Client: The target is a glutathione transferase from rosids: MPMPNENPTSNTVVFTCFENCPQESRAIARYYATKYADRGANLLGTTLEERAIVDQWLEVEAHNFNELVYNLVLQLVIFPRMGQPGDLKLVHNCEQKLEKVFDIYEKRLSKTKYLAGDYFTLADLSHLPAIRYLVNDAGLGHLVTDREKVNAWWEDISSRPAWKKLMKLAGY

The starting binder is a nanobody: QVQLVESGGGLVQPGGRLRLSCAASGFTGDPLIMQWYRQSPGTERELVAAIYAANGGTDYGDSVKGRFTISRDNAKTTVYLEMNSLKPEDTATYYCSAIYSNRRYWGRGTQVTVSS

This is the structural model for those sequences.
């Protein structure tokens, strides 16, 4: 994981955490987003109420989104590339659940520009690595592109310079 | 246009056998995975079998393991499901599915009925 003292902004540090350490990345990302808040965009919300909403959507991501996508990528892409078949009952279950999760996101994003409100926060940022794998590797990008608001949101958050810079550094 | 067309369904007695075929057209490259699903009225679709393009690996639902075999032809245009030792519980509409070019596709289905 790149160190914060390599001239990072909070966005760059937080993106690196999610890409390299997904299981612990939310706690570490929250720490660095707080520590470097005055060196970049405030990713956590400003009022107590805004921070609570960001935290709520981070829990949705951790418990309802990330696990579904991670399992799909492991079973459809990673295990087969390692010479092992995937668990296709798990794939089916995860696809069905993920469709419902994206339907919930579509409804939310019809009312706000980003998940936690009107501006980009850690709640949106945390989705970048998983959705990238879903769209670029797992072959299920239609789950995003078939939903007008989810697709517009994905294009917005994935076009951000800090994310693009990280993708180039990672060799993408 | 990508199309998946199933055939080979029908009526068979318990203990019998059937071979389902899924003819795929419109693929310009290999799909990530090709699968058979089935659905009985009033139930959700259930995975029956799958075959990966990358290594030819296969997987099966617990209720059909050891009785059903999925395979692909050498041209990769047709996927088969060999169904042996058929039971009344295997009665369902069987659907071919593929993940290709960032989308899951479905065929229209073929009916399998296992009845004495």
């Amino acid at each position: 994981m790149p160190m914060p003292n390599e001239n990072p902004t909070s966005n760059t540090v937080v993106f690196t955490c999610f890409e390299n350490c997904p299981q612990e990345s939310r706690a570490i990302a929250r720490y660095y987003a707080t520590k470097y808040a005055d060196r970049g965009a405030n990713l956590l919300g400003t009022t107590l109420e805004e921070r609570a909403i960001v935290d709520q959507w981070l829990e949705v991501e951790a418990h309802n989104f990330n696990e579904l996508v991670y399992n799909l990528v492991l079973q459809l892409v990673i295990f087969p590339r390692m010479g092992q078949p995937g668990d296709l009952k798990l794939v089916h279950n995860c696809e069905q659940k993920l469709e419902k999760v994206f339907d919930i996101y579509e409804k939310r994003l019809s009312k706000t520009k980003y998940l936690a409100g009107d501006y980009f926060t850690l709640a949106d940022l945390s989705h970048l690595p998983a959705i990238r794998y879903l769209v670029n590797d797992a072959g299920l990008g239609h789950l995003v592109t078939d939903r007008e608001k989810v697709n517009a949101w994905w294009e917005d958050i994935s076009s951000r310079p800090a994310w693009k810079k990280l993708m180039k550094l990672a060799g993408y | 246009q990508v199309q998946l067309v199933e055939s080979g369904g029908g009526l068979v007695q318990p203990g019998g056998r059937l071979r389902l075929s899924c003819a795929a057209s419109g693929f310009t490259g290999d799909p990530l995975i090709m699968q058979w699903y089935r659905q009985s009225p009033g139930t959700e679709r259930e995975l029956v079998a799958a075959i990966y393009a990358a290594n030819g690996g296969t997987d099966y639902g617990d209720s059909v393991k050891g009785r059903f075999t999925i395979s692909r032809d050498n041209a990769k245009t047709t996927v088969y499901l060999e169904m042996n030792s058929l039971k009344p519980e295997d009665t369902a509409t069987y659907y071919c599915s593929a993940i290709y070019s960032n989308r899951r596709y479905w065929g229209r289905g073929t009916q399998v009925t296992v009845s004495s």

How does it sit?

Consultant: All structures and binding effects here are computed, not measured. With each chain numbered sequentially, the binder's L32 and I33 in CDR1 rest on target L76, while CDR2 covers the target's stretch from P80 to L88. CDR3 hydrogen-bonds to the target backbone around G139 to H142. Framework residues meet target H92 and K89.

Client: What does D to T at position 59 do?

Consultant: D59, in CDR2, lies against target L88 and hydrogen-bonds to its backbone. The edit is predicted to strengthen binding, making this the current lead. Threonine keeps the packing without the bond. Removing a negative charge near target D87 may compensate.

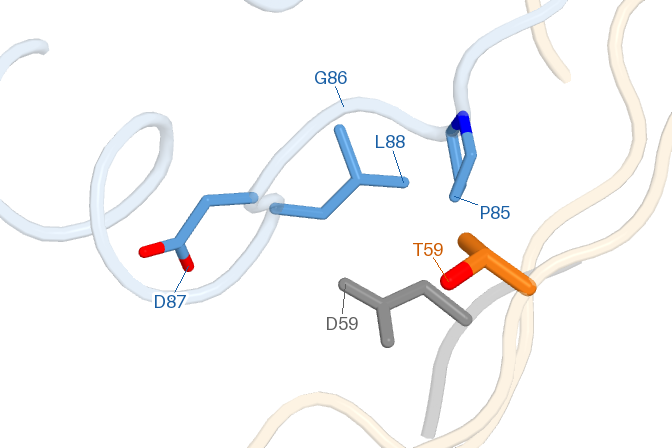
D to T at position 59 beside target D87 and L88, with the old side chain gray, the new one orange and target residues blue. Dashes in these pictures mark polar contacts in a single prediction; only those that persist from model to model count as bonds in the text.

Client: And Y to R at position 52 with T to I at 58?

Consultant: Both are in CDR2. Y52 bonds to the backbone of target Q75 and G86 and contacts P80 and L88; T58 has no lasting contact. The pair scores above the current lead and replaces it. R52 lies along target L76 and P80 and bonds to the L76 backbone, while I58 stays clear. Arginine's long, hydrogen-donating side chain plausibly suits this spot, though neither edit is isolated.

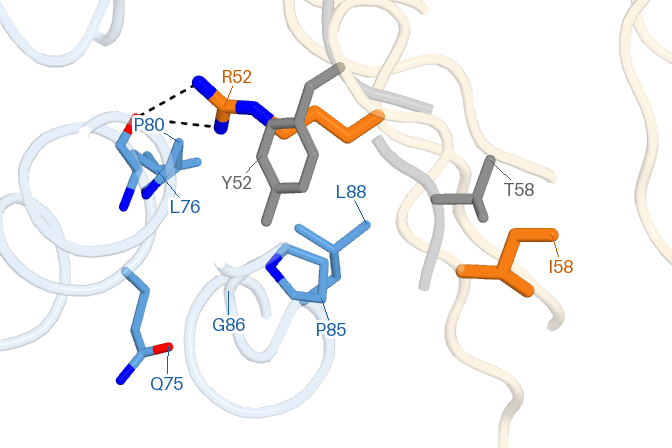
Y to R at position 52 and T to I at 58, with target Q75, L76, P80 and G86.

Client: What about L to T at position 32 with I to L at 33?

Consultant: In CDR1, L32 rests on target L76, and I33 only grazes L76, L88 and V91. The modelled interaction gets much weaker. L33 reaches target L88, but T32 leaves L76 and merely brushes A138. Lost hydrophobic cover on L76 is a possible cause.

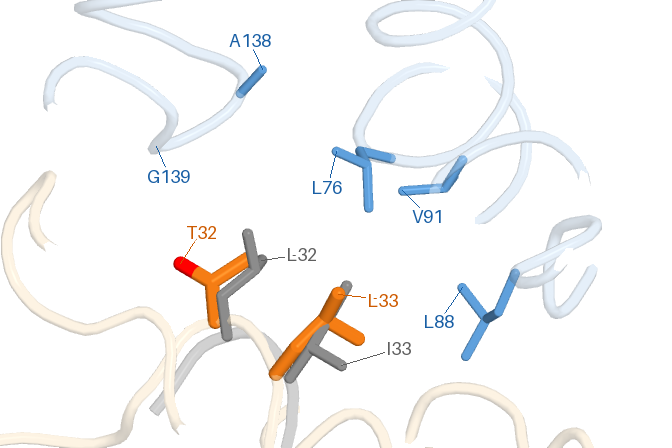
L to T at position 32 and I to L at 33, with target L76, L88 and A138.

Client: Suppose we take L to H at position 32 and R to L at 104?

Consultant: L32 covers target L76; R104, in CDR3, forms a salt bridge with target E95 and leans on H142. The result is a large predicted loss, with no reliable placement of the binder. Leucine cannot pair with E95, and histidine is a more polar partner for L76, so either could be responsible.

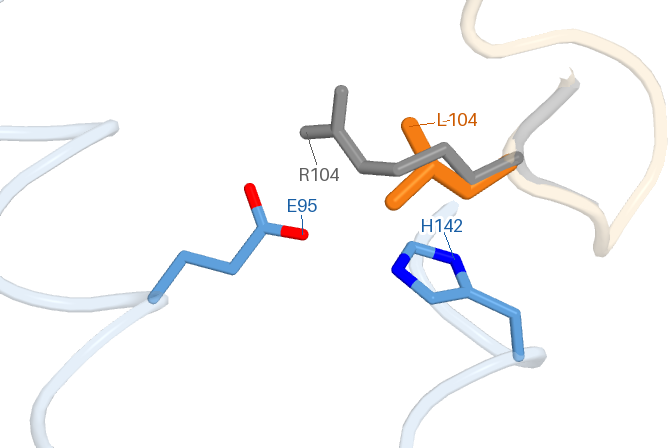
R to L at position 104, laid onto the earlier pose, with target E95 and H142.

Client: How about I to F at position 51 and R to F at 52?

Consultant: I51, in CDR2, just brushes target L88, while R52 holds L76 and P80. This design scores far below the current lead, and its binding position is uncertain. Phenylalanine cannot make arginine's hydrogen bond, which may matter, but the edits cannot be separated.

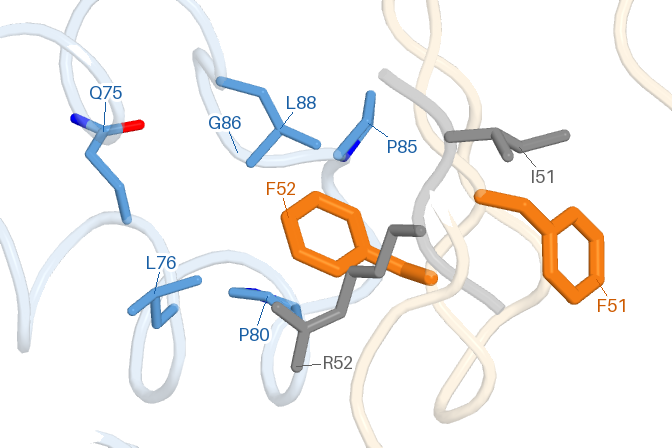
I to F at position 51 and R to F at 52, with target L76, P80 and L88.

Client: What happens with I to H at position 33?

Consultant: I33 sits loosely among target L76, L88 and V91. Histidine is predicted to impair binding severely, and no dependable pose emerges. A polar ring probably fits poorly among those hydrophobic side chains.

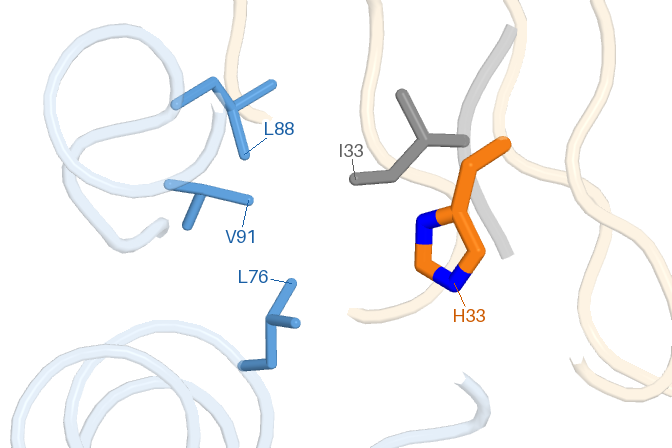
I to H at position 33, laid onto the earlier pose, with target L76, L88 and V91.

Client: And I to L at position 33 alone?

Consultant: From the same loose isoleucine contacts, the modelled interaction gets stronger, and this becomes the current lead. L33 settles against target L88, and binder I99 picks up target H142. Leucine branches farther from the backbone, which seems to fit better. This also points to threonine at 32 as the problem in the earlier pair.

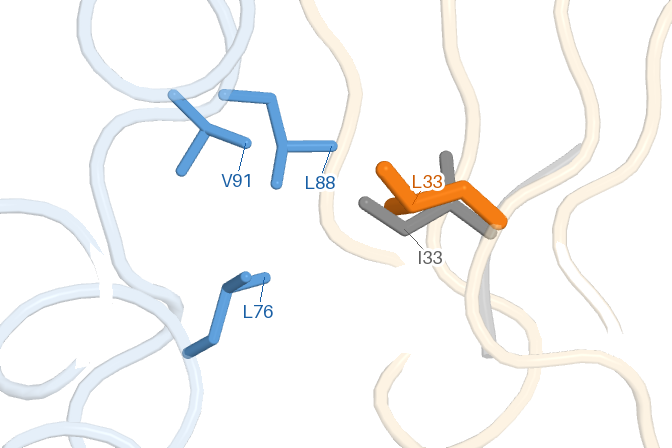
I to L at position 33, with target L76, L88 and V91.

Client: What does G to S at position 57 do?

Consultant: G57, in CDR2, lightly touches target P85 and L88. Serine brings a large predicted loss. It only skims P85, while binder L32 loses its packing on target L76 and R52 trades its L76 backbone bond for one to P85. That rearrangement may be the cost, though its cause is unclear.

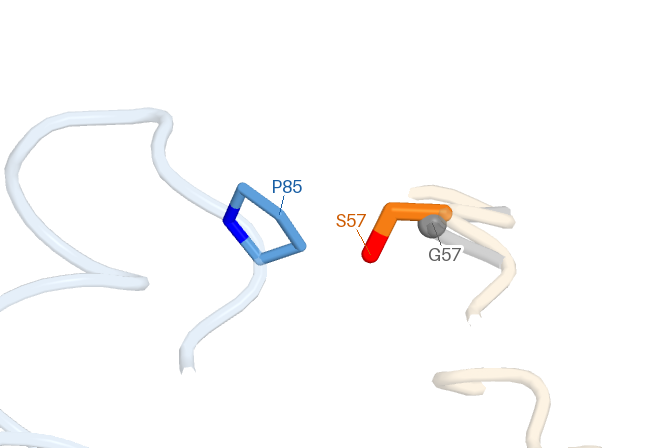
G to S at position 57 near target P85, with the old binder laid onto the new pose.

Client: And A to I at position 54 with S to G at 101?

Consultant: Neither A54 in CDR2 nor S101 in CDR3 holds a steady contact. Together the edits are predicted to weaken binding greatly. The new residues make no steady contact either, but binder R52 stops packing on target L76, and I99 shifts from H142 to G139. Altered loop shape is possible; direct contacts do not explain it.

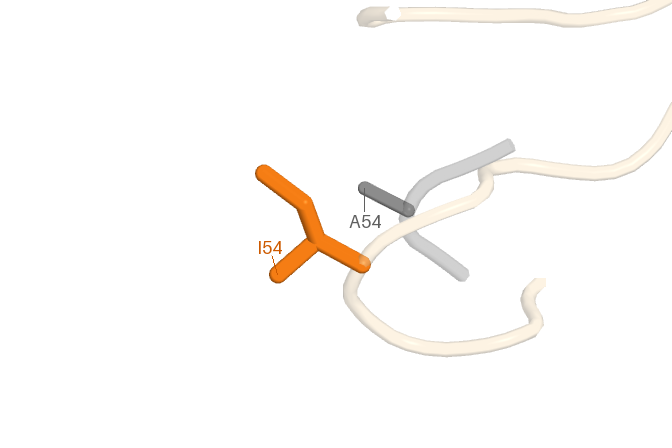
A to I at position 54, with no target residue close enough to draw.

Client: What about L to G at position 32 with N to I at 55?

Consultant: L32 lies on target L76, and N55, in CDR2, on P85. The design scores below the current lead. I55 contacts target P80 as well as P85, but G32 has no side chain to cover L76, which likely outweighs any benefit.

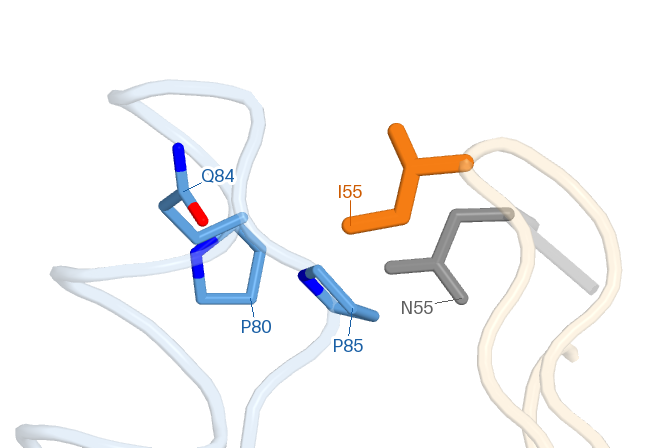
N to I at position 55, with target P80, Q84 and P85.

Client: How does R to L at position 52 fare?

Consultant: R52 contacts target L76 and P80 and bonds to the L76 backbone. With leucine, the modelled interaction gets weaker. L52 touches P80 and L88 but gives up L76, suggesting that hydrophobic contact alone cannot replace arginine's reach and hydrogen bond.

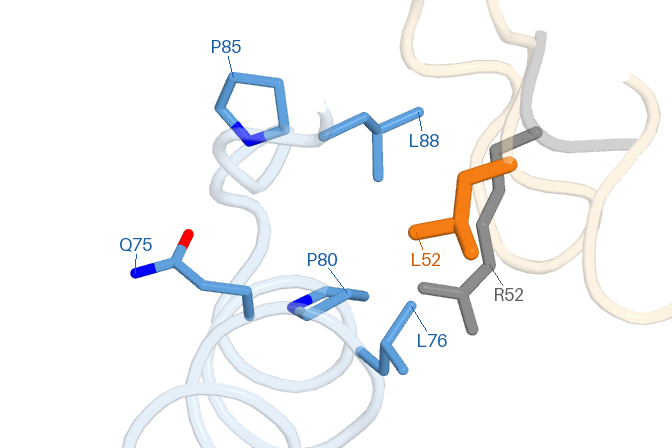
R to L at position 52, with target L76, P80 and L88.

Client: And I to Y at position 51 with T to D at 59?

Consultant: I51 grazes target L88, and T59 rests against it. The pair is predicted to improve binding and becomes the current lead. Y51 still only grazes L88. D59 regains the L88 backbone bond and contacts target K89, despite the like charge of D87 nearby. Binder E44 adds a salt bridge to target K100, and L32 reaches G139. Since threonine scored higher earlier, either the preference at 59 depends on its surroundings or tyrosine supplies the gain.

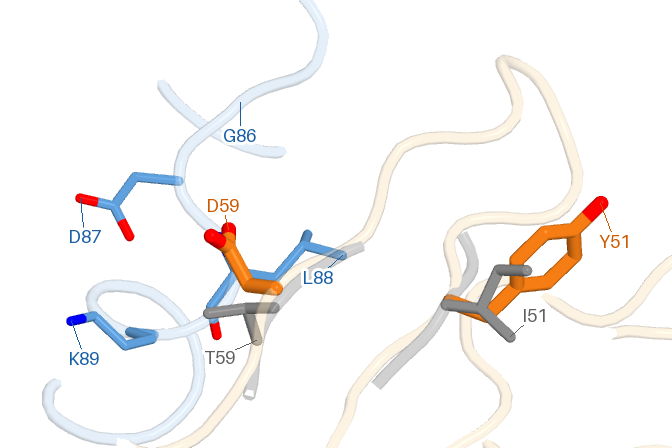
I to Y at position 51 and T to D at 59, with target D87, L88 and K89.

Client: What about A to G at position 50 with I to V at 99?

Consultant: A50, in CDR2, touches target L88; I99, in CDR3, sits against L140 and H142. Binding is predicted to weaken sharply. Both smaller residues barely reach the target, and binder L33 loses L88 too. Each edit removes a carbon, probably loosening a snug fit.

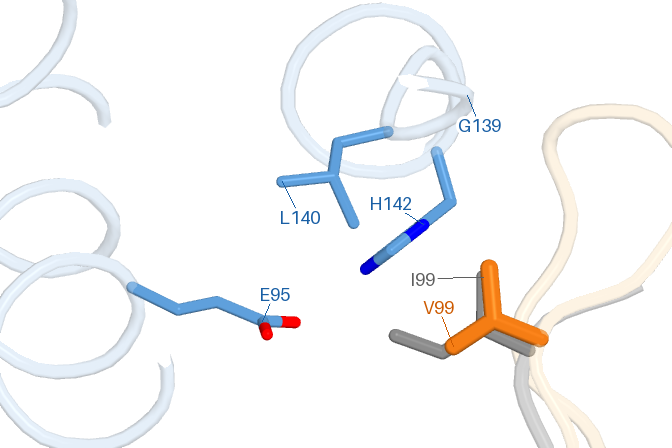
I to V at position 99, with target G139, L140 and H142.

Client: And L to M at position 33 with G to K at 57?

Consultant: L33 presses on target L88, while G57 skims P85 and L88. The design scores about level with the current lead, which stays. M33 makes only light contacts, whereas K57 lies along P85 and L88 and bonds to the target's G86 backbone. A loss and a gain may cancel, and position 57 evidently can accept more than glycine.

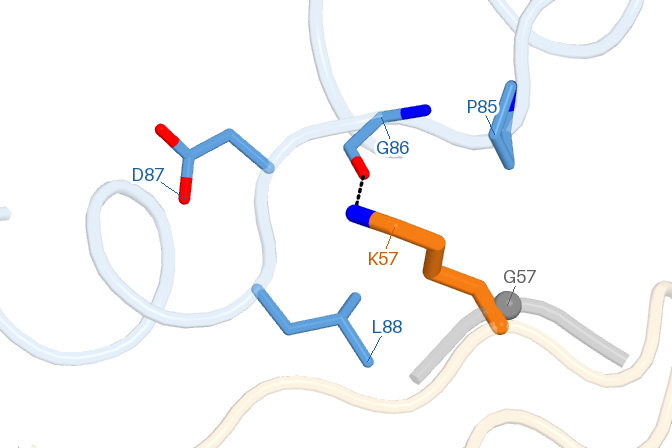
G to K at position 57, with target P85, G86 and L88.

Client: What does I to S at position 99 do?

Consultant: I99 covers target L140 and H142. The modelled interaction gets far weaker. S99 keeps no steady contact, presumably being too short and polar for this patch.

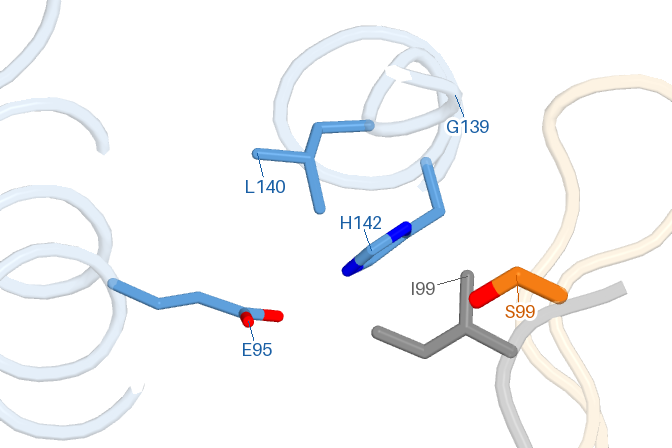
I to S at position 99, with target G139, L140 and H142.

Client: Which design comes out best overall?

Consultant: The one carrying I to L at position 33, I to Y at 51, Y to R at 52 and T to I at 58, with 59 back to aspartate. Its predicted binding is far stronger than the start's, and its modelled interface is confident.

Its sequence is: QVQLVESGGGLVQPGGRLRLSCAASGFTGDPLLMQWYRQSPGTERELVAAYRAANGGIDYGDSVKGRFTISRDNAKTTVYLEMNSLKPEDTATYYCSAIYSNRRYWGRGTQVTVSS

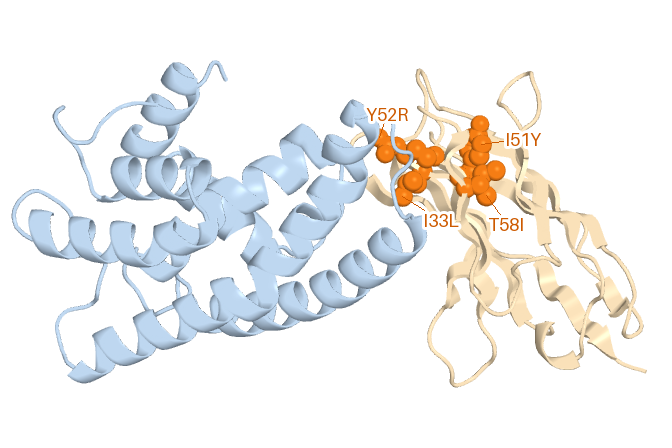
The final complex, with the target pale blue, the binder pale orange and side chains that differ from the start as orange spheres.

Client: So what does this target want from a binder?

Consultant: The predictions favor hydrophobic cover for target L76, L88 and L140: leucines at binder positions 32 and 33, alanine at 50 and isoleucine at 99. They also favor arginine at 52, which adds a bond to the L76 backbone. Position 59 can be threonine or aspartate, depending on context.

Around that core, the best model has binder N102 bonding to the target backbone at V135, L140 and G141, and Y37 bonding to H92. Binder E44, D62 and R104 pair with target K100, K89 and E95, respectively. None of these binder residues is varied alone, so their individual value is uncertain.

The predictions argue against small or polar residues at 32 and 99, histidine at 33, a purely hydrophobic residue at 52 and serine at 57. Loop positions away from the target also deserve care, since editing them can carry a large predicted loss.